# Fitting a helical minibinder to arsenate reductase

This site on a gammaproteobacterial arsenate reductase (glutaredoxin) is largely loops, rich in arginine, lysine and small polar side chains. Water solvates such groups well, so a binder must repay the cost of covering them with well-placed partners or close packing.

Target: MKIYFNPNCSKCRHAVAQLDENGTEYEVVRYLEDPISPAEVSDLIDMLADPLEDLVRKDQHFRDLGLVASDYLTKEAVVSLLSTHPKLMQRPIIVRDGVAAIARTPEKVEELAS

Starting 90-residue binder: NQQRQESEEALKEEGQKFREAYQEYVRVLGPEEIPPAYEEAMRKYYEFLEALEQGEVTEDDIDSLDEELGEARQEMLAKIEKAKKKKKKQ

The two are predicted to dock like this:
């Protein structure tokens, strides 16, 4: 099991704390410090259980870049964006048994870990 | 909405921790050593709390401010620790 993780993100820290409390084994991927390839982003999208548009964080950084949400509805557009602007990738992401999911509640973390 | 509620609670917790780290930074390093970026982050946090109360921000905006404060707090804590070690070598 892998978790795509930002140590500055409270939800990421809460997710790993929950996995640790439950004794779940996992690998941490620090994709903002050790950049992931376009191929790895493509593989995440192929495994993603969530709507593709949810993978792109639409925050002030997104708006400051002048981006428009409707331009990021295809795999190719999202791979290109997240490969160059990894801070826009939604997190945490849990990958288990060929399925990737955005895990932003304790209930979702528990579901993915069980 | 539980996911948004958890984002709001996490931001407020981080805001409290950030304020505590800022106070310690001033105590250890002095107010003249405060980078403008830390004061700007604190002002942004309080302005954001007003927008949050009025429902004018998205969940993604909440989570990204959480991370901005977390990054700044980690930097402050590192500088505080470095300054304390420097004083012990005297």
């Amino acid at each position: 099991m892998k978790i795509y993780f930002n140590p500055n993100c409270s939800k990421c820290r809460h997710a790993v704390a929950q996995l640790d409390e439950n004794g779940t084994e996992y690998e941490v991927v620090r994709y903002l410090e050790d950049p992931i390839s376009p191929a790895e982003v493509s593989d995440l999208i192929d495994m993603l259980a969530d709507p593709l548009e949810d993978l792109v964080r639409k925050d002030q950084h997104f708006r400051d870049l002048g981006l428009v949400a409707s331009d990021y509805l295809t795999k190719e557009a999202v791979v290109s964006l997240l490969s160059t602007h990894p801070k826009l990738m939604q997190r945490p992401i849990i990958v288990r048994d060929g399925v990737a999911a955005i895990a932003r509640t304790p209930e979702k973390v528990e579901e993915l870990a069980s | 909405n539980q996911q948004r509620q958890e984002s709001e609670e996490a931001l407020k917790e981080e805001g409290q921790k950030f304020r505590e780290a800022y106070q310690e930074y001033v105590r250890v390093l002095g107010p003249e050593e405060i980078p403008p970026a830390y004061e700007e982050a604190m002002r942004k946090y309080y302005e954001f709390l007003e927008a949050l109360e009025q429902g004018e921000v998205t969940e993604d905006d909440i989570d990204s401010l959480d991370e901005e404060l977390g990054e700044a707090r980690q930097e402050m804590l590192a500088k505080i620790e470095k300054a304390k070690k420097k004083k012990k070598k005297q």

The structures here are predicted, and every verdict on binding is computed from their interfaces rather than measured.

## 1. E6F and E67D

Binder Glu6, on helix 1, rests against target Pro106 near the like-charged Glu107. Binder Glu67, on helix 3, contacts target Asn6, Asn8 and Cys9 and forms salt bridges with Arg57 and Arg91. Modelled binding falls sharply, so the starting design stays.

Phe6 reaches target Lys11 and His14, while Asp67 keeps its bridges but loses both asparagines. The shorter acid may be responsible, though neither substitution is tested alone.

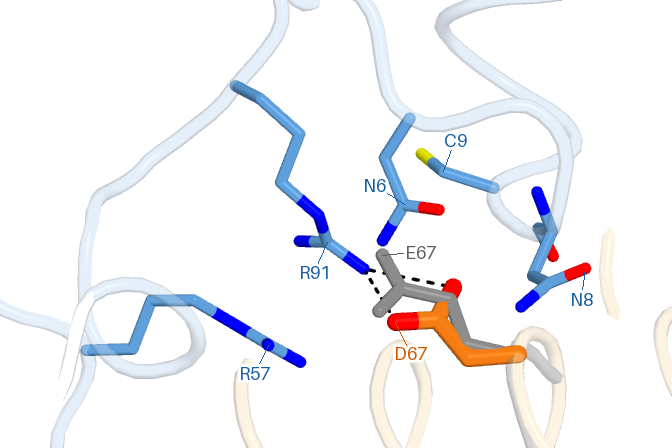
E67D near target Asn6, Asn8, Arg57 and Arg91, with the old side chain gray, the new orange and target residues blue. These views use one predicted model apiece and draw its polar contacts as dashes; a bond that most other predictions lack is treated as absent in the text.

## 2. A10R and E59Q

Binder Ala10 grazes target Ser10 and His14; binder Glu59 pairs with target Lys11 and Arg104. In the prediction, these substitutions seem to hurt binding badly.

No reliable pose emerges. Plausibly, adding a cation while removing an acid suits this basic surface poorly.

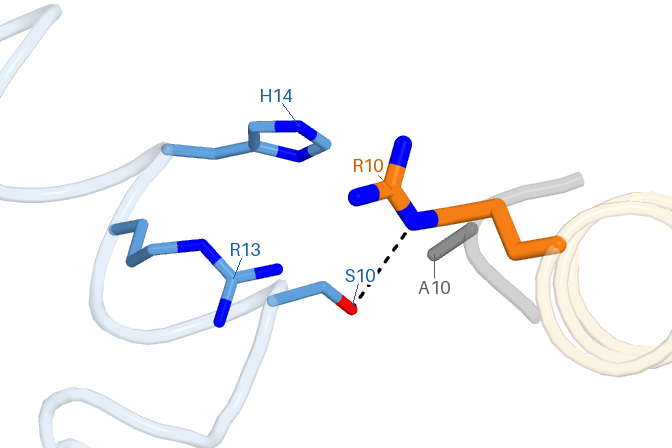
A10R beside target Ser10, Arg13 and His14.

## 3. Q3W and E6L

Binder Gln3 lies against target Arg104 and Thr105, and binder Glu6 against target Pro106. Evaluated computationally, the pair weakens binding.

Trp3 trades target Thr105 for Ile102, and Leu6 touches target Thr105 instead of Pro106. Hydrophobic bulk alone appears insufficient here.

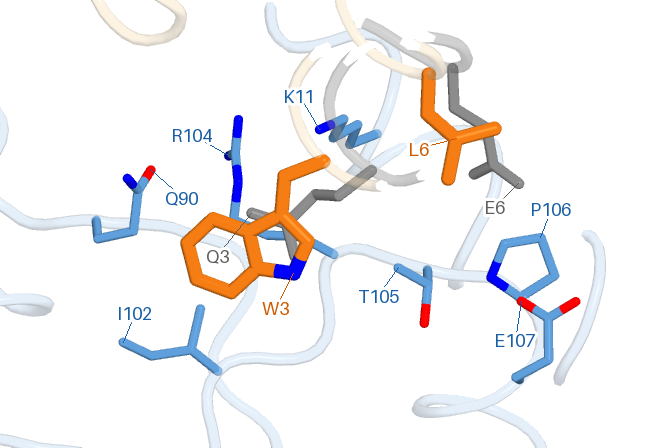
Q3W and E6L among target Ile102, Arg104, Thr105 and Pro106.

## 4. Q3E and Q16K

Binder Gln3 again starts against target Arg104 and Thr105, while binder Gln16 has no persistent partner. The variant is expected to bind about as tightly, and is not kept.

Glu3 preserves glutamine's contacts, presumably because their shapes are so alike.

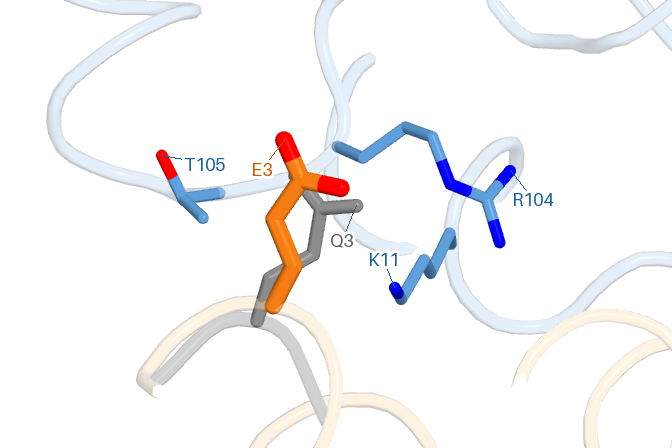
Q3E beside target Lys11, Arg104 and Thr105.

## 5. E6Y and S64A

Binder Glu6 sits by target Pro106 and Glu107; binder Ser64 hydrogen-bonds to target Arg57 and Asp59. Predicted binding moves upward, making this the best design so far.

Tyr6 spreads across target Lys11, His14, Arg104, Thr105 and Pro106, hydrogen-bonding to the histidine. Ala64 gives up serine's hydrogen bonds but still touches target Asp59. Replacing a repelled acid with a broad ring probably helps, although Ala64 may contribute.

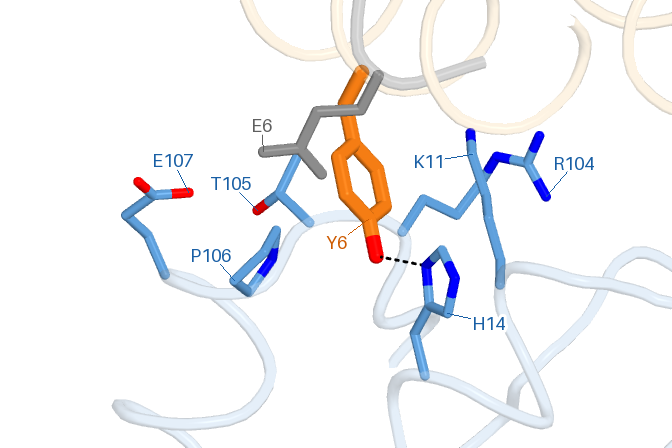
E6Y among target Lys11, His14, Arg104, Pro106 and Glu107.

## 6. S7A and A10L

Binder Ser7 hydrogen-bonds to target Lys11, and binder Ala10 only brushes target Ser10 and His14. The pair seems to improve modelled binding, and is carried forward with Tyr6 and Ala64.

Leu10 settles against target Ser10, Lys11 and His14. Binder Asp60 gains a salt bridge to target Arg104, while the hydrogen bonds from binder positions 6 and 7 disappear. Better-filled space may outweigh those losses.

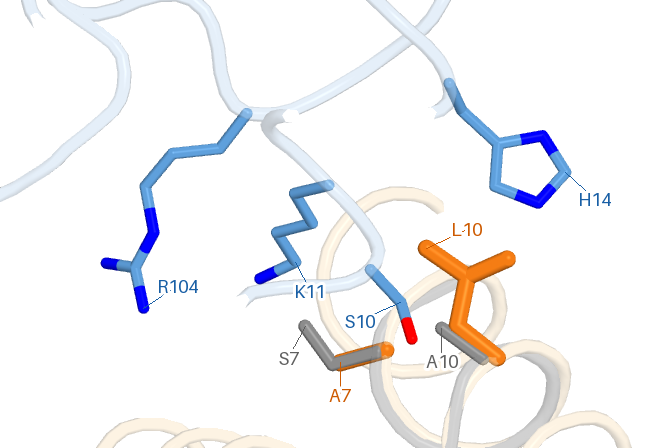
A10L and S7A beside target Ser10, Lys11 and His14.

## 7. Q5E and P31T

Neither binder Gln5, on helix 1, nor binder Pro31, in a loop, consistently touches the target. Computed binding comes out much weaker than for the best design so far.

The replacements also stay clear, yet binder Gln3 and Tyr6 lose some packing. Removing proline might loosen the fold, but direct contacts do not explain the result.

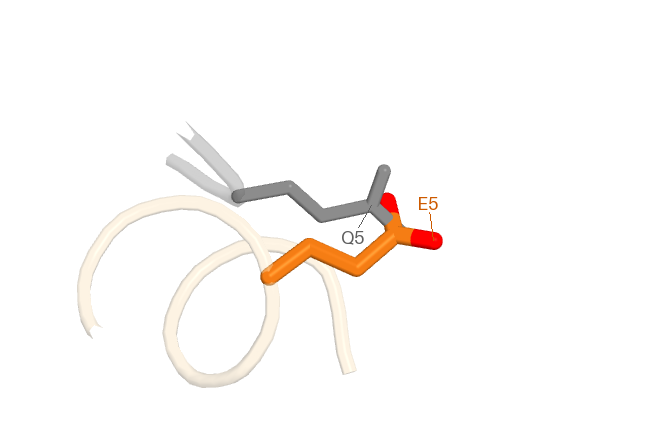
Q5E, with the old binder laid onto the new pose and no target residue close enough to draw.

## 8. E13N and G70S

Binder Glu13 hydrogen-bonds to target His14, and binder Gly70 skims target Asn8. This variant is expected to bind far less tightly.

Ser70 gains a hydrogen bond to target Asn8, but Asn13 loses the histidine and helix 1 sheds packing on target Arg104 and Thr105. Either the lost bond or crowding at binder position 70 could matter.

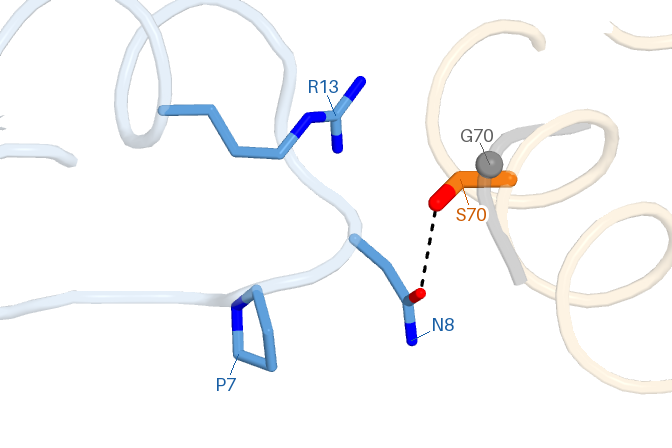
G70S beside target Pro7, Asn8 and Arg13.

## 9. E14L and E71T

Binder Glu14 forms a salt bridge with target Arg13; binder Glu71 leans on target Asn8. Per the model, binding declines.

Thr71 hydrogen-bonds to that asparagine, while Leu14 hardly reaches the arginine. The missing charge pair is the likelier cost.

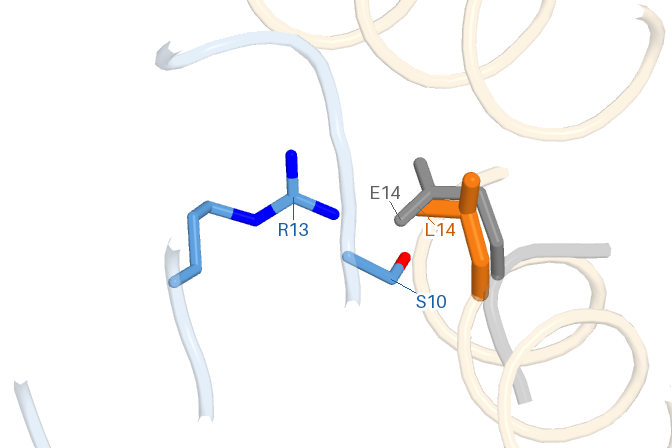
E14L beside target Ser10 and Arg13.

## 10. Q3K and E67Q

Binder Gln3 contacts target Arg104 and Thr105, while binder Glu67 bridges target Arg57 and Arg91. Predicted binding appears to suffer greatly.

Gln67 hydrogen-bonds to target Asn6 and Arg91 but cannot form salt bridges, and Lys3 makes only glancing contact. Both substitutions make the binder more positive, probably unwelcome among these arginines.

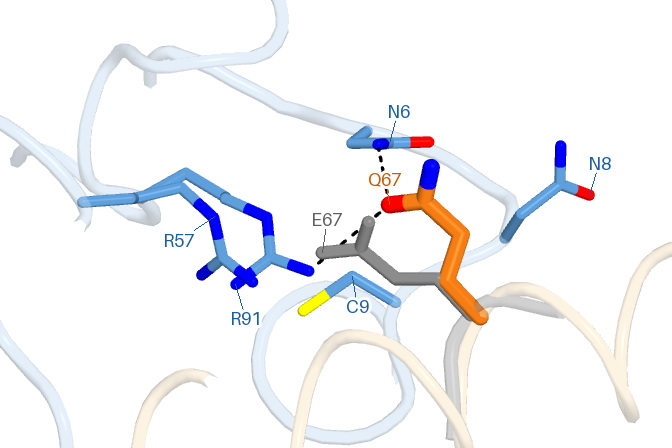
E67Q among target Asn6, Asn8, Arg57 and Arg91.

## 11. Q3E and K12F

Binder Gln3 rests on target Arg104 and Thr105; binder Lys12 has no regular contact. On evaluation, the pair neither helps nor hurts predicted binding, and is set aside.

Phe12 finds no partner. Glu3 adds a salt bridge to target Arg104, which perhaps only repays the cost of displacing water.

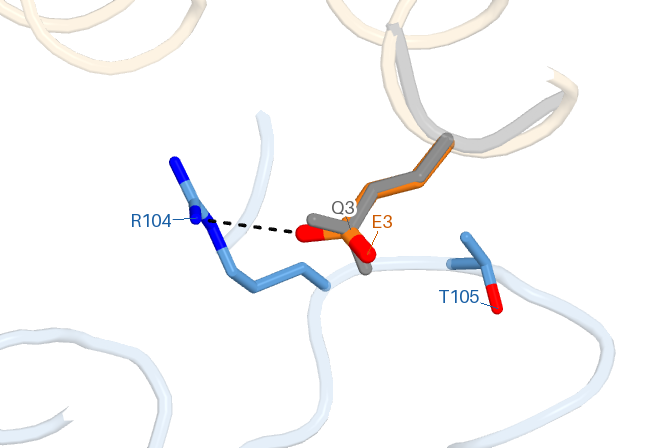
Q3E beside target Arg104 and Thr105.

## 12. E14K and D66E

Binder Glu14 pairs with target Arg13, and binder Asp66 hydrogen-bonds to the backbone and side chain of target Ser10. Much weaker binding is expected after these substitutions.

Glu66 keeps those bonds and reaches target Arg13, but Lys14 puts a positive charge beside that arginine, and helix 1 loses packing. Repulsion is a reasonable suspect, though the longer acid may also disturb the fit.

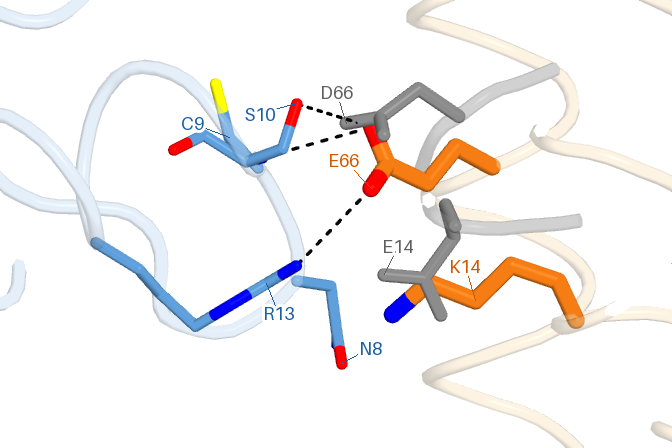
D66E and E14K near target Cys9, Ser10 and Arg13.

## 13. E13A and D66A

Binder Glu13 and Asp66 hydrogen-bond to target His14 and Ser10, respectively. Modelled binding drops steeply.

Neither alanine holds a contact, suggesting that at least one of these polar anchors matters.

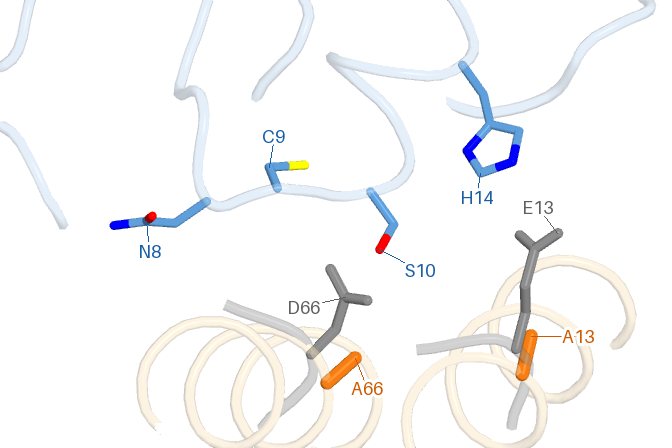
D66A and E13A near target Asn8, Cys9, Ser10 and His14.

## 14. L10I and E67R

Binder Leu10 covers target Ser10, Lys11 and His14; binder Glu67 engages target Arg57 and Arg91. The change looks very damaging to predicted binding.

The binder cannot be placed with confidence. An arginine facing arginines is the likeliest cause, leaving isoleucine's own effect unknown.

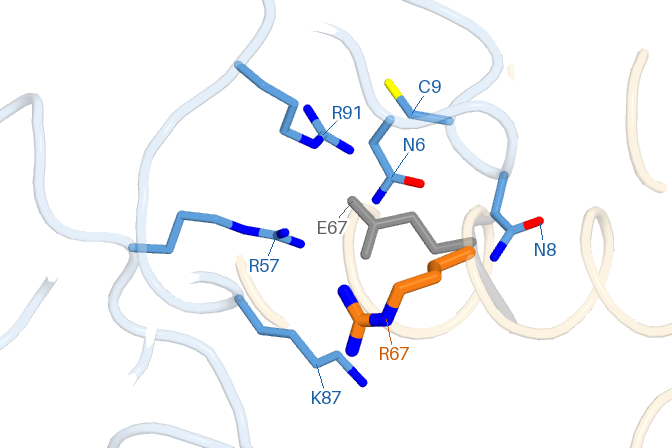
E67R, laid onto the earlier design's pose, near target Asn8, Cys9, Arg57 and Arg91.

## 15. Y6M and D60Q

Binder Tyr6 lies across target Lys11 and Arg104 through Pro106. Binder Asp60 links target Gln90, Arg104 and the Lys58 backbone. Computed binding is far poorer.

With no dependable pose, the lost ring and the lost charge both remain plausible explanations.

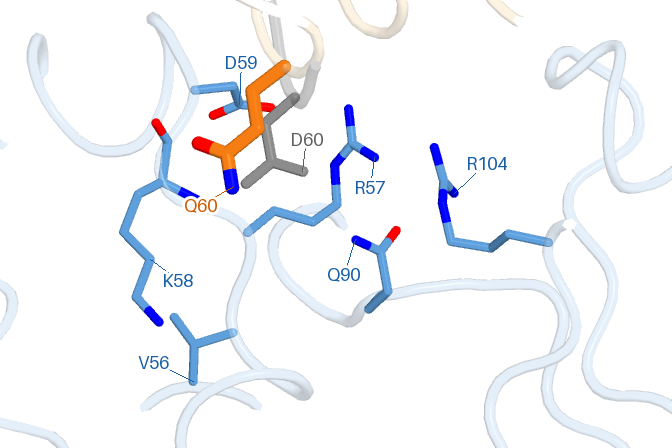
D60Q near target Arg57, Lys58, Gln90 and Arg104.

## 16. E71K and A83K

Binder Glu71 touches target Asn8, while binder Ala83 has no lasting contact. Predicted affinity stays about level, and the pair is not adopted.

Lys71 still lies against target Asn8, suggesting that this contact depends little on charge.

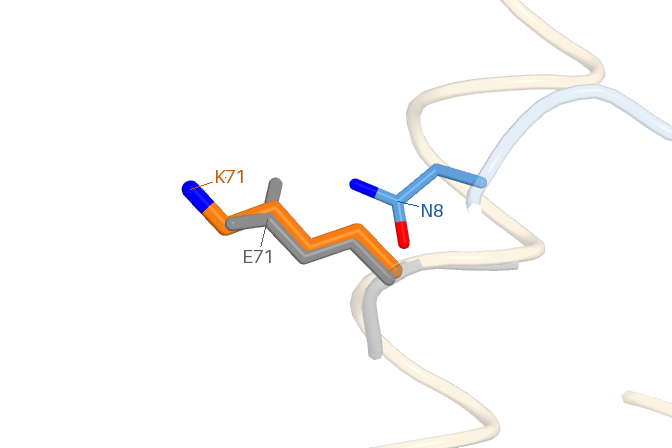
E71K beside target Asn8.

## What the target wants

The overall best design comes from trial 6. It carries E6Y, S7A, A10L and S64A, and is predicted to bind far better than the start, with a confidently modelled interface.

Final sequence: NQQRQYAEELLKEEGQKFREAYQEYVRVLGPEEIPPAYEEAMRKYYEFLEALEQGEVTEDDIDALDEELGEARQEMLAKIEKAKKKKKKQ

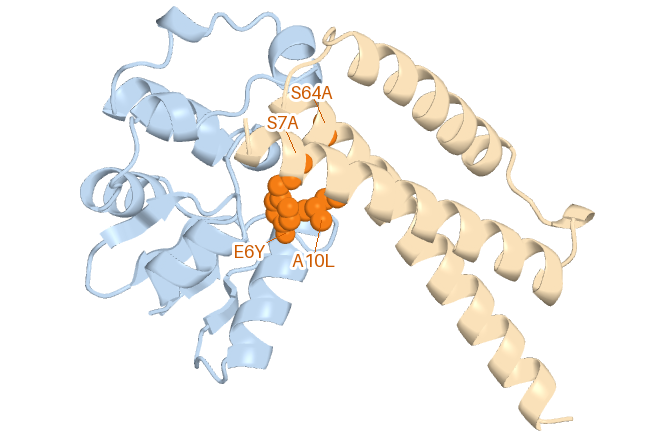
The final complex, with the target pale blue, the binder pale orange and side chains that differ from the start as orange spheres.

The predictions favor an acidic face on binder helix 3. Its Glu59, Asp60 and Asp63 gather around target Arg104, its Asp66 holds target Ser10, and its Glu67 bridges target Arg57 and Arg91. Every variant that shortens, neutralizes or reverses Glu67 fares much worse.

On binder helix 1, they favor tyrosine at 6 and leucine at 10, packed around target Lys11, with glutamates at 13 and 14 for target His14 and Arg13. Alanine is accommodated at binder positions 7 and 64, glutamate at 3 and lysine at 71.

Because the substitutions come in pairs, these individual preferences remain inferences. On that footing, the predictions argue against stripping the anchoring acids, placing cations opposite the target's arginines, or assuming that positions outside the interface are free to change.